# Editing a minibinder against the ribosome maturation factor RimP

The target was a bacterial protein containing the C-terminal domain of ribosome maturation factor RimP.

Target sequence: MAAIGTGRGPAPQEIKSFVGRKVRLELSPGSPLGDSLVGTLVGTIDAADGLVAVLEPEGRPGARVSCHYHYIRAIRPL

Starting binder sequence: QPPSYLGLEVDLDDPDLAEEQVNKMFDRVERAVRERGSKRAQKRLLKFAKSDFEKIIDFMFKDHPEKKKLKKKLFKIMKKNVKKIEKVINQ

In silico complex, binder last:
């Protein structure tokens, strides 16, 4: 169950549990990717400052989007 | 502060659009570098940004049939940006 909360988002392990699934991400202000993102979570990367989620955006199979987990306020399966 | 520089959108089949997005990412890196209070912190941030960028691109292109060619182009753009930011640090 995804949580929507001010200033706190899902733990890295929760995000990893969605690998392979279509999800909706709610993103924090200041995100270079806007307020939300829908796509398939294709994997995660261990970056120096934490987890980076990599998605295939809905409707754009030729695209990939990376998003640091600190910008993810909520993750929901679709 | 979360590392805002790591958000990157790449069209794996449009290298010119990907170049634009990489340049925008490294503009964010430069801004973050300028806000650090010491050269040591600036250099460490740049080192991590470079390493993280390489991991992200390797992952994004892992199954792409032209991955060698496309990654080479993007890593060249990264190197140009890294050199630019190194000059900012060393002013």
């Amino acid at each position: 169950m995804a949580a929507i909360g001010t200033g706190r988002g899902p733990a890295p392990q929760e995000i990893k549990s969605f690998v392979g699934r279509k999800v909706r991400l709610e993103l924090s202000p200041g995100s270079p990717l806007g307020d939300s993102l829908v796509g398939t979570l294709v994997g995660t990367i261990d970056a120096a400052d934490g987890l980076v989620a990599v998605l295939e955006p809905e409707g754009r199979p030729g695209a990939r989007v990376s998003c640091h987990y600190h910008y993810i306020r909520a993750i929901r399966p679709l | 502060q979360p590392p805002s520089y790591l958000g990157l959108e790449v069209d794996l089949d449009d290298p010119d659009l990907a170049e634009e997005q990489v340049n925008k990412m490294f503009d964010r890196v430069e801004r973050a570098v300028r806000e650090r209070g010491s050269k040591r912190a600036q250099k460490r941030l740049l080192k991590f940004a470079k390493s993280d960028f390489e991991k992200i691109i390797d992952f994004m292109f892992k199954d792409h049939p032209e991955k060698k060619k496309l990654k080479k182009k993007l890593f060249k753009i990264m190197k140009k940006n890294v050199k630019k930011i190194e000059k900012v640090i060393n002013q």

All structures and outcomes were computed rather than measured, with each edit's effect inferred from a predicted interface.

## Glu9Pro

Glu9, in the binder's first strand, formed a salt bridge with target Arg60 and lay against Val65. Introduced into the binder, Glu9Pro gave a predicted affinity far below that of the parent sequence (the best design so far), and was discarded. Pro9 touched target Pro32 and Leu33 instead, and binder Leu6, Leu12 and Lys55 lost hydrogen bonds to the target. Proline has neither a charge nor a backbone NH, so it probably disturbed the strand as well as removing the salt bridge.

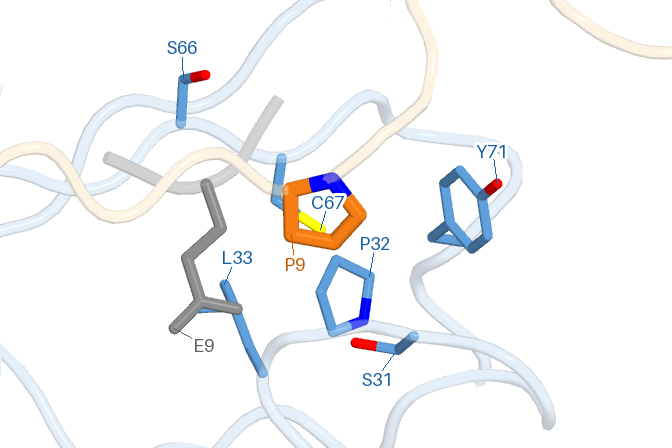
Glu9Pro near target Pro32, Leu33 and Ser66, with the old binder overlaid on the new pose, the old side chain gray, the new one orange and target residues blue. Only one of the repeated predictions is pictured each time, with dashes for its possible hydrogen bonds; the discussion ignores those that don't recur across predictions.

## Asp52Leu

Asp52, in the binder's second helix, touched target Ala47 and hydrogen-bonded to the backbone of Ala48. For predicted binding, Asp52Leu was neutral and was not kept. Leucine gave up that bond, and binder Lys55 lost its bond to target Asp46. New packing against target Val52 may have compensated.

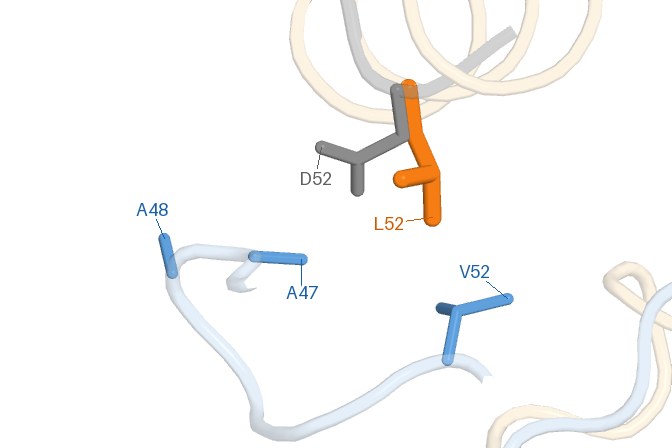
Asp52Leu with target Ala47, Ala48 and Val52.

## Glu9Lys

This edit reversed the charge of binder Glu9, the partner of target Arg60. The mutant's modelled interaction lost much of the parent sequence's strength, and it was dropped. Lys9 touched target Leu33 and Val65 but made no salt bridge. Both Glu9 replacements removed that pairing, suggesting that the acid mattered.

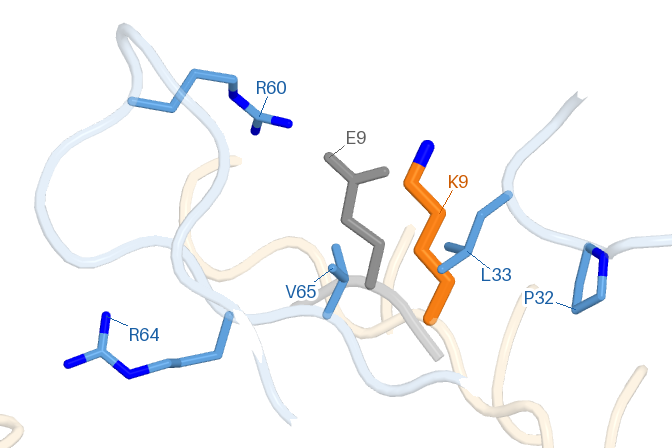
Glu9Lys with target Leu33, Arg60 and Val65.

## Leu8Glu

Binder Leu8 paired with target Ser66 through backbone hydrogen bonds. With Leu8Glu, the computed affinity was severely compromised, so leucine stayed. Glu8 retained those bonds, although binder Leu6 lost its own to Ser66. The contacts hardly explained so large a drop; perhaps a charge was costly in a partly buried position.

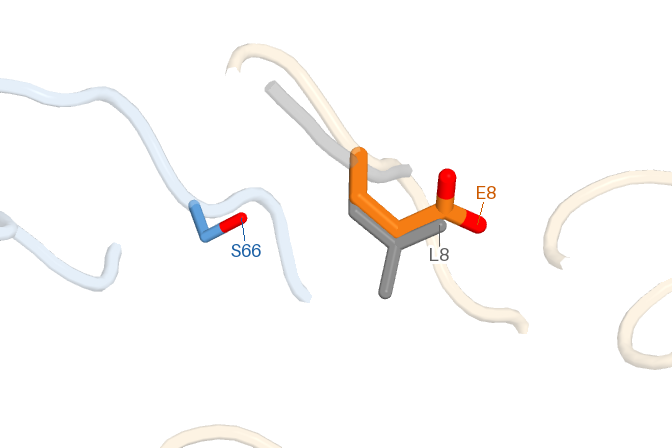
Leu8Glu beside target Ser66.

## His64Phe

His64, in a binder loop, had no consistent contact with the target. His64Phe was predicted to benefit binding, and this mutant became the parent sequence. Phe64 packed against target Arg64, while binder Leu12 lost contact with that arginine and binder Met60 with target Val54. An aromatic face suits arginine's long chain and flat, charged tip, which may explain the net gain.

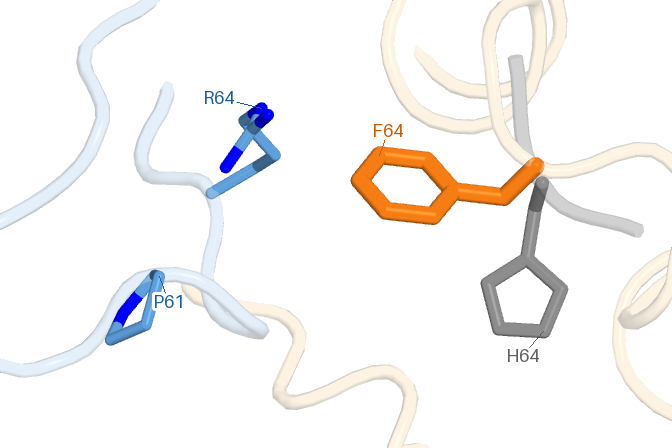
His64Phe with target Pro61 and Arg64.

## Met60Ile

Met60, in the binder's second helix, lay across target Arg64, Val65 and Ser66. The Met60Ile mutant kept about the same predicted binding strength and was not adopted. The shorter isoleucine reached only Arg64, so methionine's other contacts apparently contributed little.

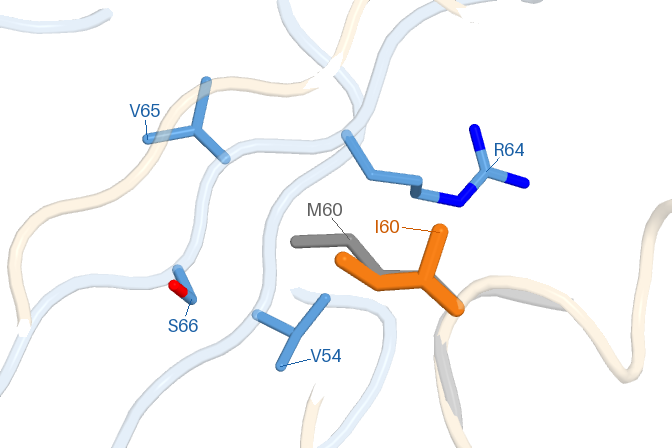
Met60Ile with target Arg64, Val65 and Ser66.

## Asp52Val

Binder Asp52 still touched target Ala47 and bonded to the Ala48 backbone. Introducing Asp52Val lowered the expected affinity, and the edit was rejected. Valine touched only Ala47. Like leucine it lost the hydrogen bond, but it seemed too short to compensate by reaching target Val52.

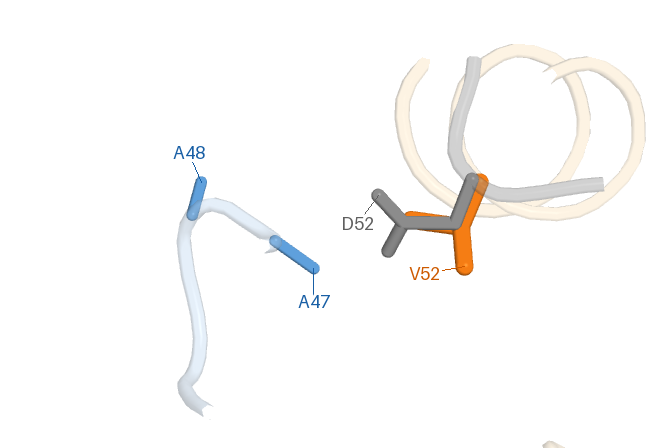
Asp52Val with target Ala47 and Ala48.

## Ile56Tyr

Ile56, in the binder's second helix, nestled against target Ile45, Val52 and Ser66. For modelled binding, Ile56Tyr was highly detrimental, and isoleucine stayed. Tyr56 lost the Val52 contact, binder Met60 lost target Val65, and binder Asp52 lay close to the like-charged target Asp49. The ring was probably too bulky, shifting the helix.

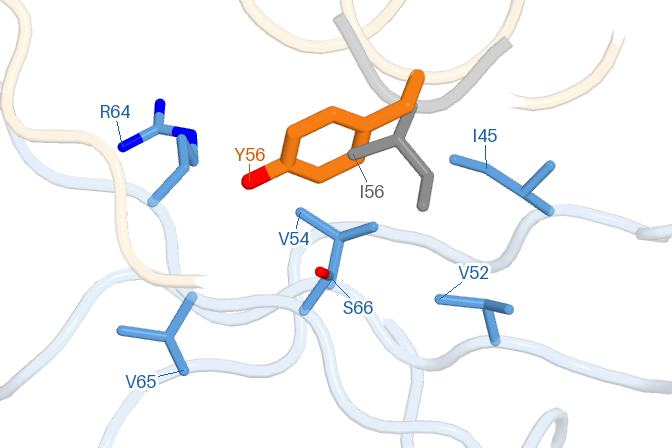
Ile56Tyr with target Ile45, Val52 and Ser66.

## Leu8Phe

Binder Leu8 held target Ser66 through its backbone. The interaction made by the Leu8Phe mutant gained predicted strength, making it the new parent sequence. Phe8 kept the strand pairing and packed against Ser66, while binder Leu6 and Leu12 gained contacts with target His68 and Arg64, respectively. Given the glutamate result, this position appeared to favor a large nonpolar side chain.

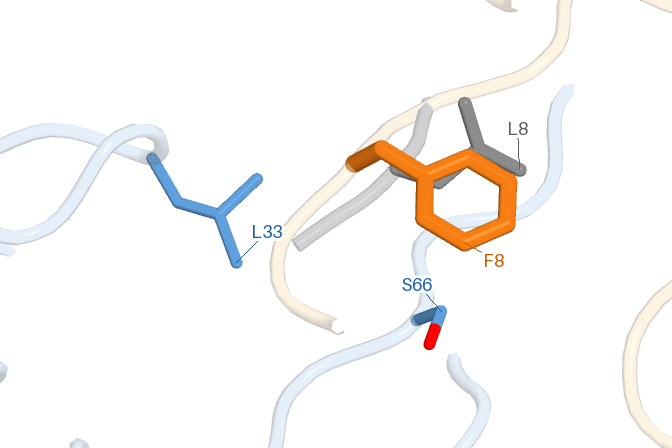
Leu8Phe with target Leu33 and Ser66.

## Leu12Val

Leu12, just beyond the binder's first strand, shared a backbone hydrogen bond with target Gly62 and touched target Arg64. With Leu12Val, the computed affinity was conserved, and the parent sequence stood. Valine traded packing on Arg64 for Gly62 but kept the backbone bond, which probably mattered more than side-chain length.

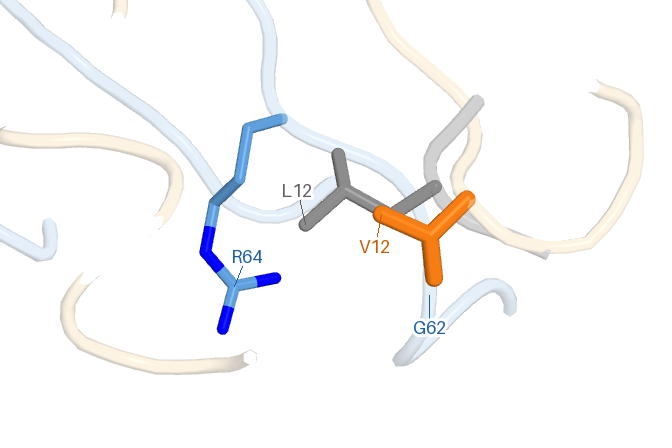
Leu12Val with target Gly62 and Arg64.

## Ile56Trp

This edit also replaced binder Ile56, the neighbor of target Ile45, Val52 and Ser66. Ile56Trp was very detrimental to predicted binding and was discarded. Tryptophan hydrogen-bonded to Ser66 but lost Val52, and binder residues 2 to 4 lost contacts with target His68 and Tyr71. As with tyrosine, excess bulk was the likely cause.

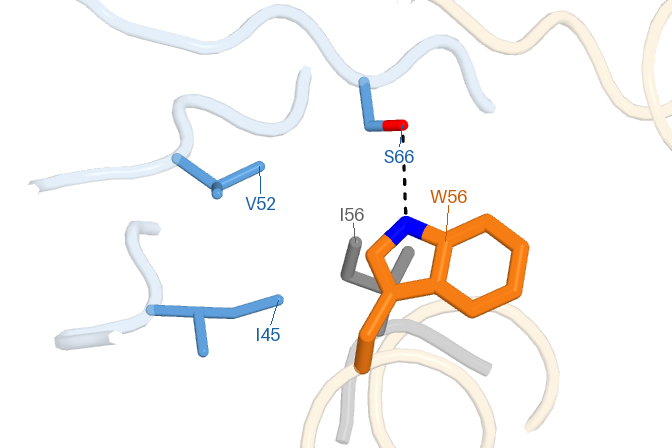
Ile56Trp with target Ile45, Val52 and Ser66.

## Gly7Asn

Gly7, in the loop before the binder's first strand, only grazed target Pro32, Leu33, Ser66 and Tyr71. The Gly7Asn mutant's modelled interaction was stronger, and it became the parent sequence. Asn7 packed against target Pro32, Leu33, Cys67 and Tyr71 and hydrogen-bonded to the His68 backbone. Binder Pro2 also gained a backbone bond to Tyr71, though Leu6 and Ile56 each lost a contact. Asparagine seemed to fill a vacant space while satisfying a polar group within it.

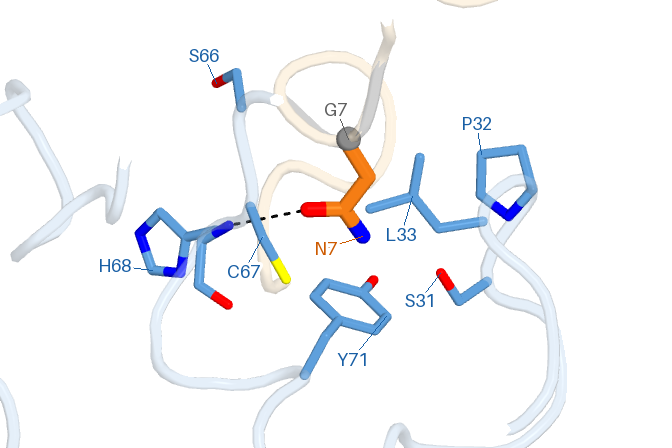
Gly7Asn with target Pro32, Leu33, Cys67, His68 and Tyr71.

## Ser4Ala

Ser4, near the binder's N-terminus, rested against target Tyr71. Ser4Ala left the expected affinity about the same and was not carried forward. Alanine made the same contact, suggesting that the hydroxyl was dispensable.

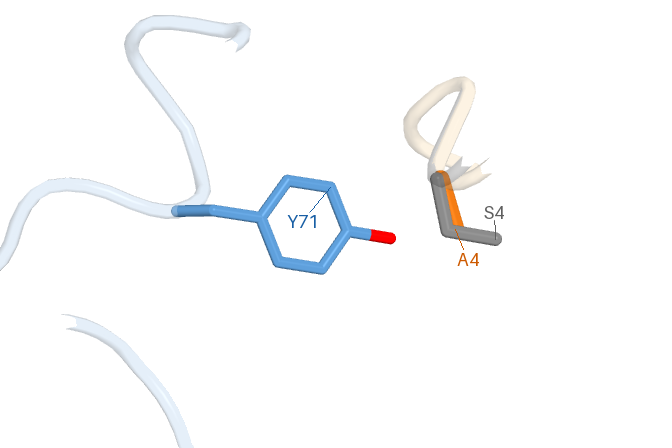
Ser4Ala beside target Tyr71.

## Asn7Phe

Binder Asn7 combined packing around target Pro32 and Tyr71 with a bond to the His68 backbone. For computed binding, Asn7Phe was detrimental, so asparagine stayed. Phenylalanine retained the packing and added target Ser31, but could not form the hydrogen bond, and binder Ser4 lost Tyr71. Extra nonpolar surface apparently could not replace a well-placed amide.

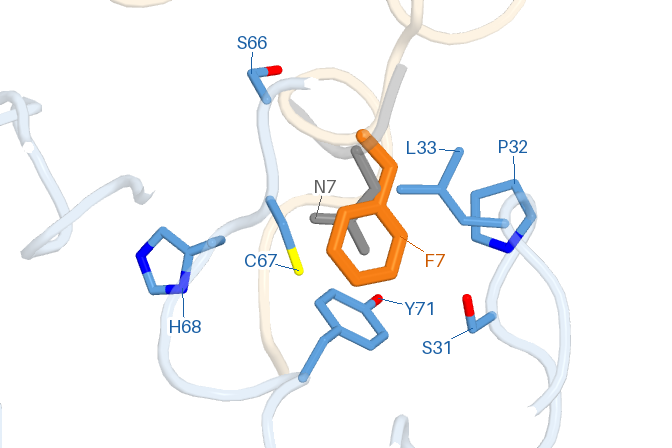
Asn7Phe with target Ser31, Pro32, His68 and Tyr71.

## Pro2Arg

Binder Pro2 lay against target His70 and Tyr71, with a backbone bond to the latter. The Pro2Arg mutant matched the parent sequence's predicted strength and did not replace it. Arg2 scarcely reached Tyr71, but binder Gln1 took over both packing and bonding to that residue. The terminus seemed flexible enough to rearrange.

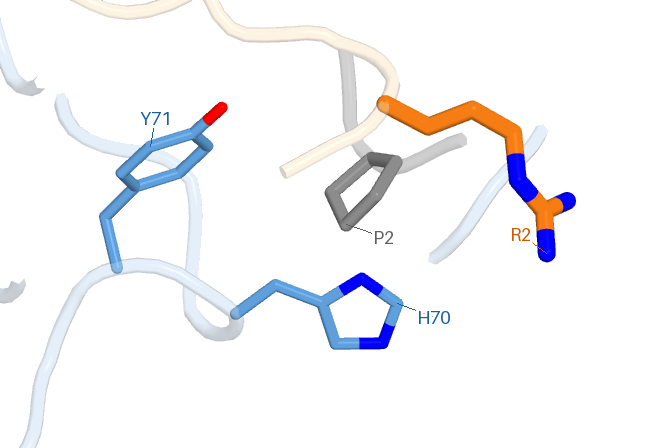
Pro2Arg with target His70 and Tyr71.

## Phe59Val

Phe59, in the binder's second helix, covered target Val42, Gly43, Ile45 and Val54. Introducing Phe59Val conserved the modelled affinity, and the parent sequence was retained. Valine kept all but Val42, whose backbone gained a hydrogen bond from binder Lys62, while binder Asp11 lost a salt bridge to target Arg60. A smaller hydrophobic residue apparently sufficed.

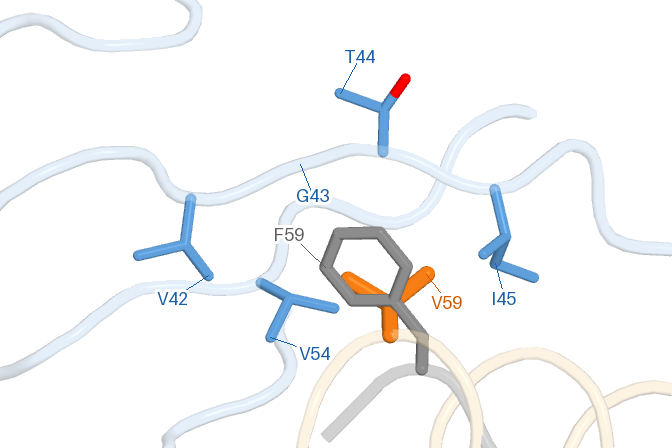
Phe59Val with target Val42, Gly43, Ile45 and Val54.

## Asp52Asn

This edit swapped an acid for an amide at binder Asp52, which touched target Ala47 and bonded to the Ala48 backbone. Asp52Asn was predicted to harm binding and was rejected. Asn52 only brushed target Ala47, Ala48 and Asp49, and binder Lys55 lost its bond to target Asp46. The carboxylate probably anchored this target loop better, and asparagine lacked leucine's compensating packing.

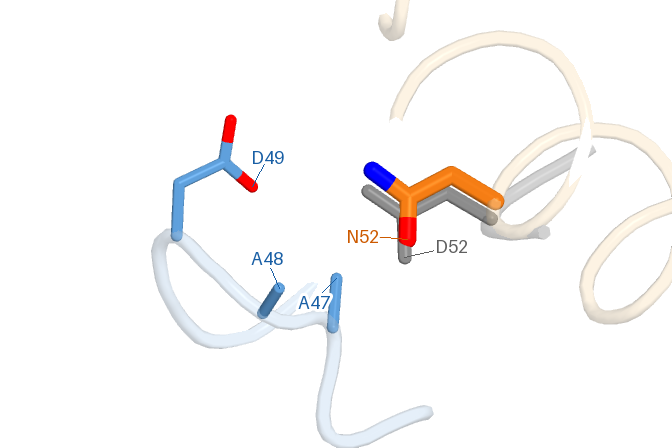
Asp52Asn with target Ala47, Ala48 and Asp49.

## The final design

The best design carried Gly7Asn, Leu8Phe and His64Phe. Its interface was confidently modelled, and it was predicted to bind far better than the starting binder.

Final sequence: QPPSYLNFEVDLDDPDLAEEQVNKMFDRVERAVRERGSKRAQKRLLKFAKSDFEKIIDFMFKDFPEKKKLKKKLFKIMKKNVKKIEKVINQ

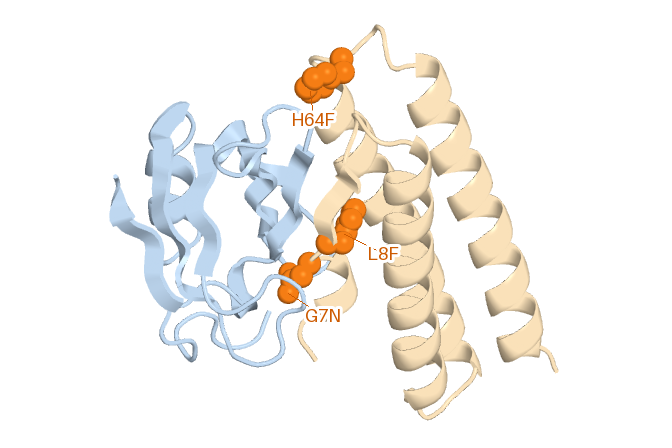
The whole final complex, with the target pale blue, the binder pale orange and the side chains that differ from the start as orange spheres.

## What the target wanted from a binder

The predictions favored a strand spanning roughly binder positions 8 to 12, paired through its backbone with target Ser66, Arg64 and Gly62. Position 8 did best with phenylalanine, and position 9 with an acid facing target Arg60. Just before the strand, position 7 suited asparagine, which both packed and bonded to the target's His68 backbone.

On the binder's second helix, the predictions favored a compact hydrophobic residue at 56, against target Val52, and either aspartate or leucine at 52, near target Ala47. Beyond the helix, phenylalanine at 64 usefully covered target Arg64. Binder positions 2, 4, 12, 59 and 60 each tolerated the one replacement tried.

The most costly choices in the models were glutamate at 8, proline or lysine at 9, and large aromatic rings at 56. Phenylalanine at 7 and valine or asparagine at 52 were also disfavored, each giving up a hydrogen bond to the target's backbone without an adequate substitute.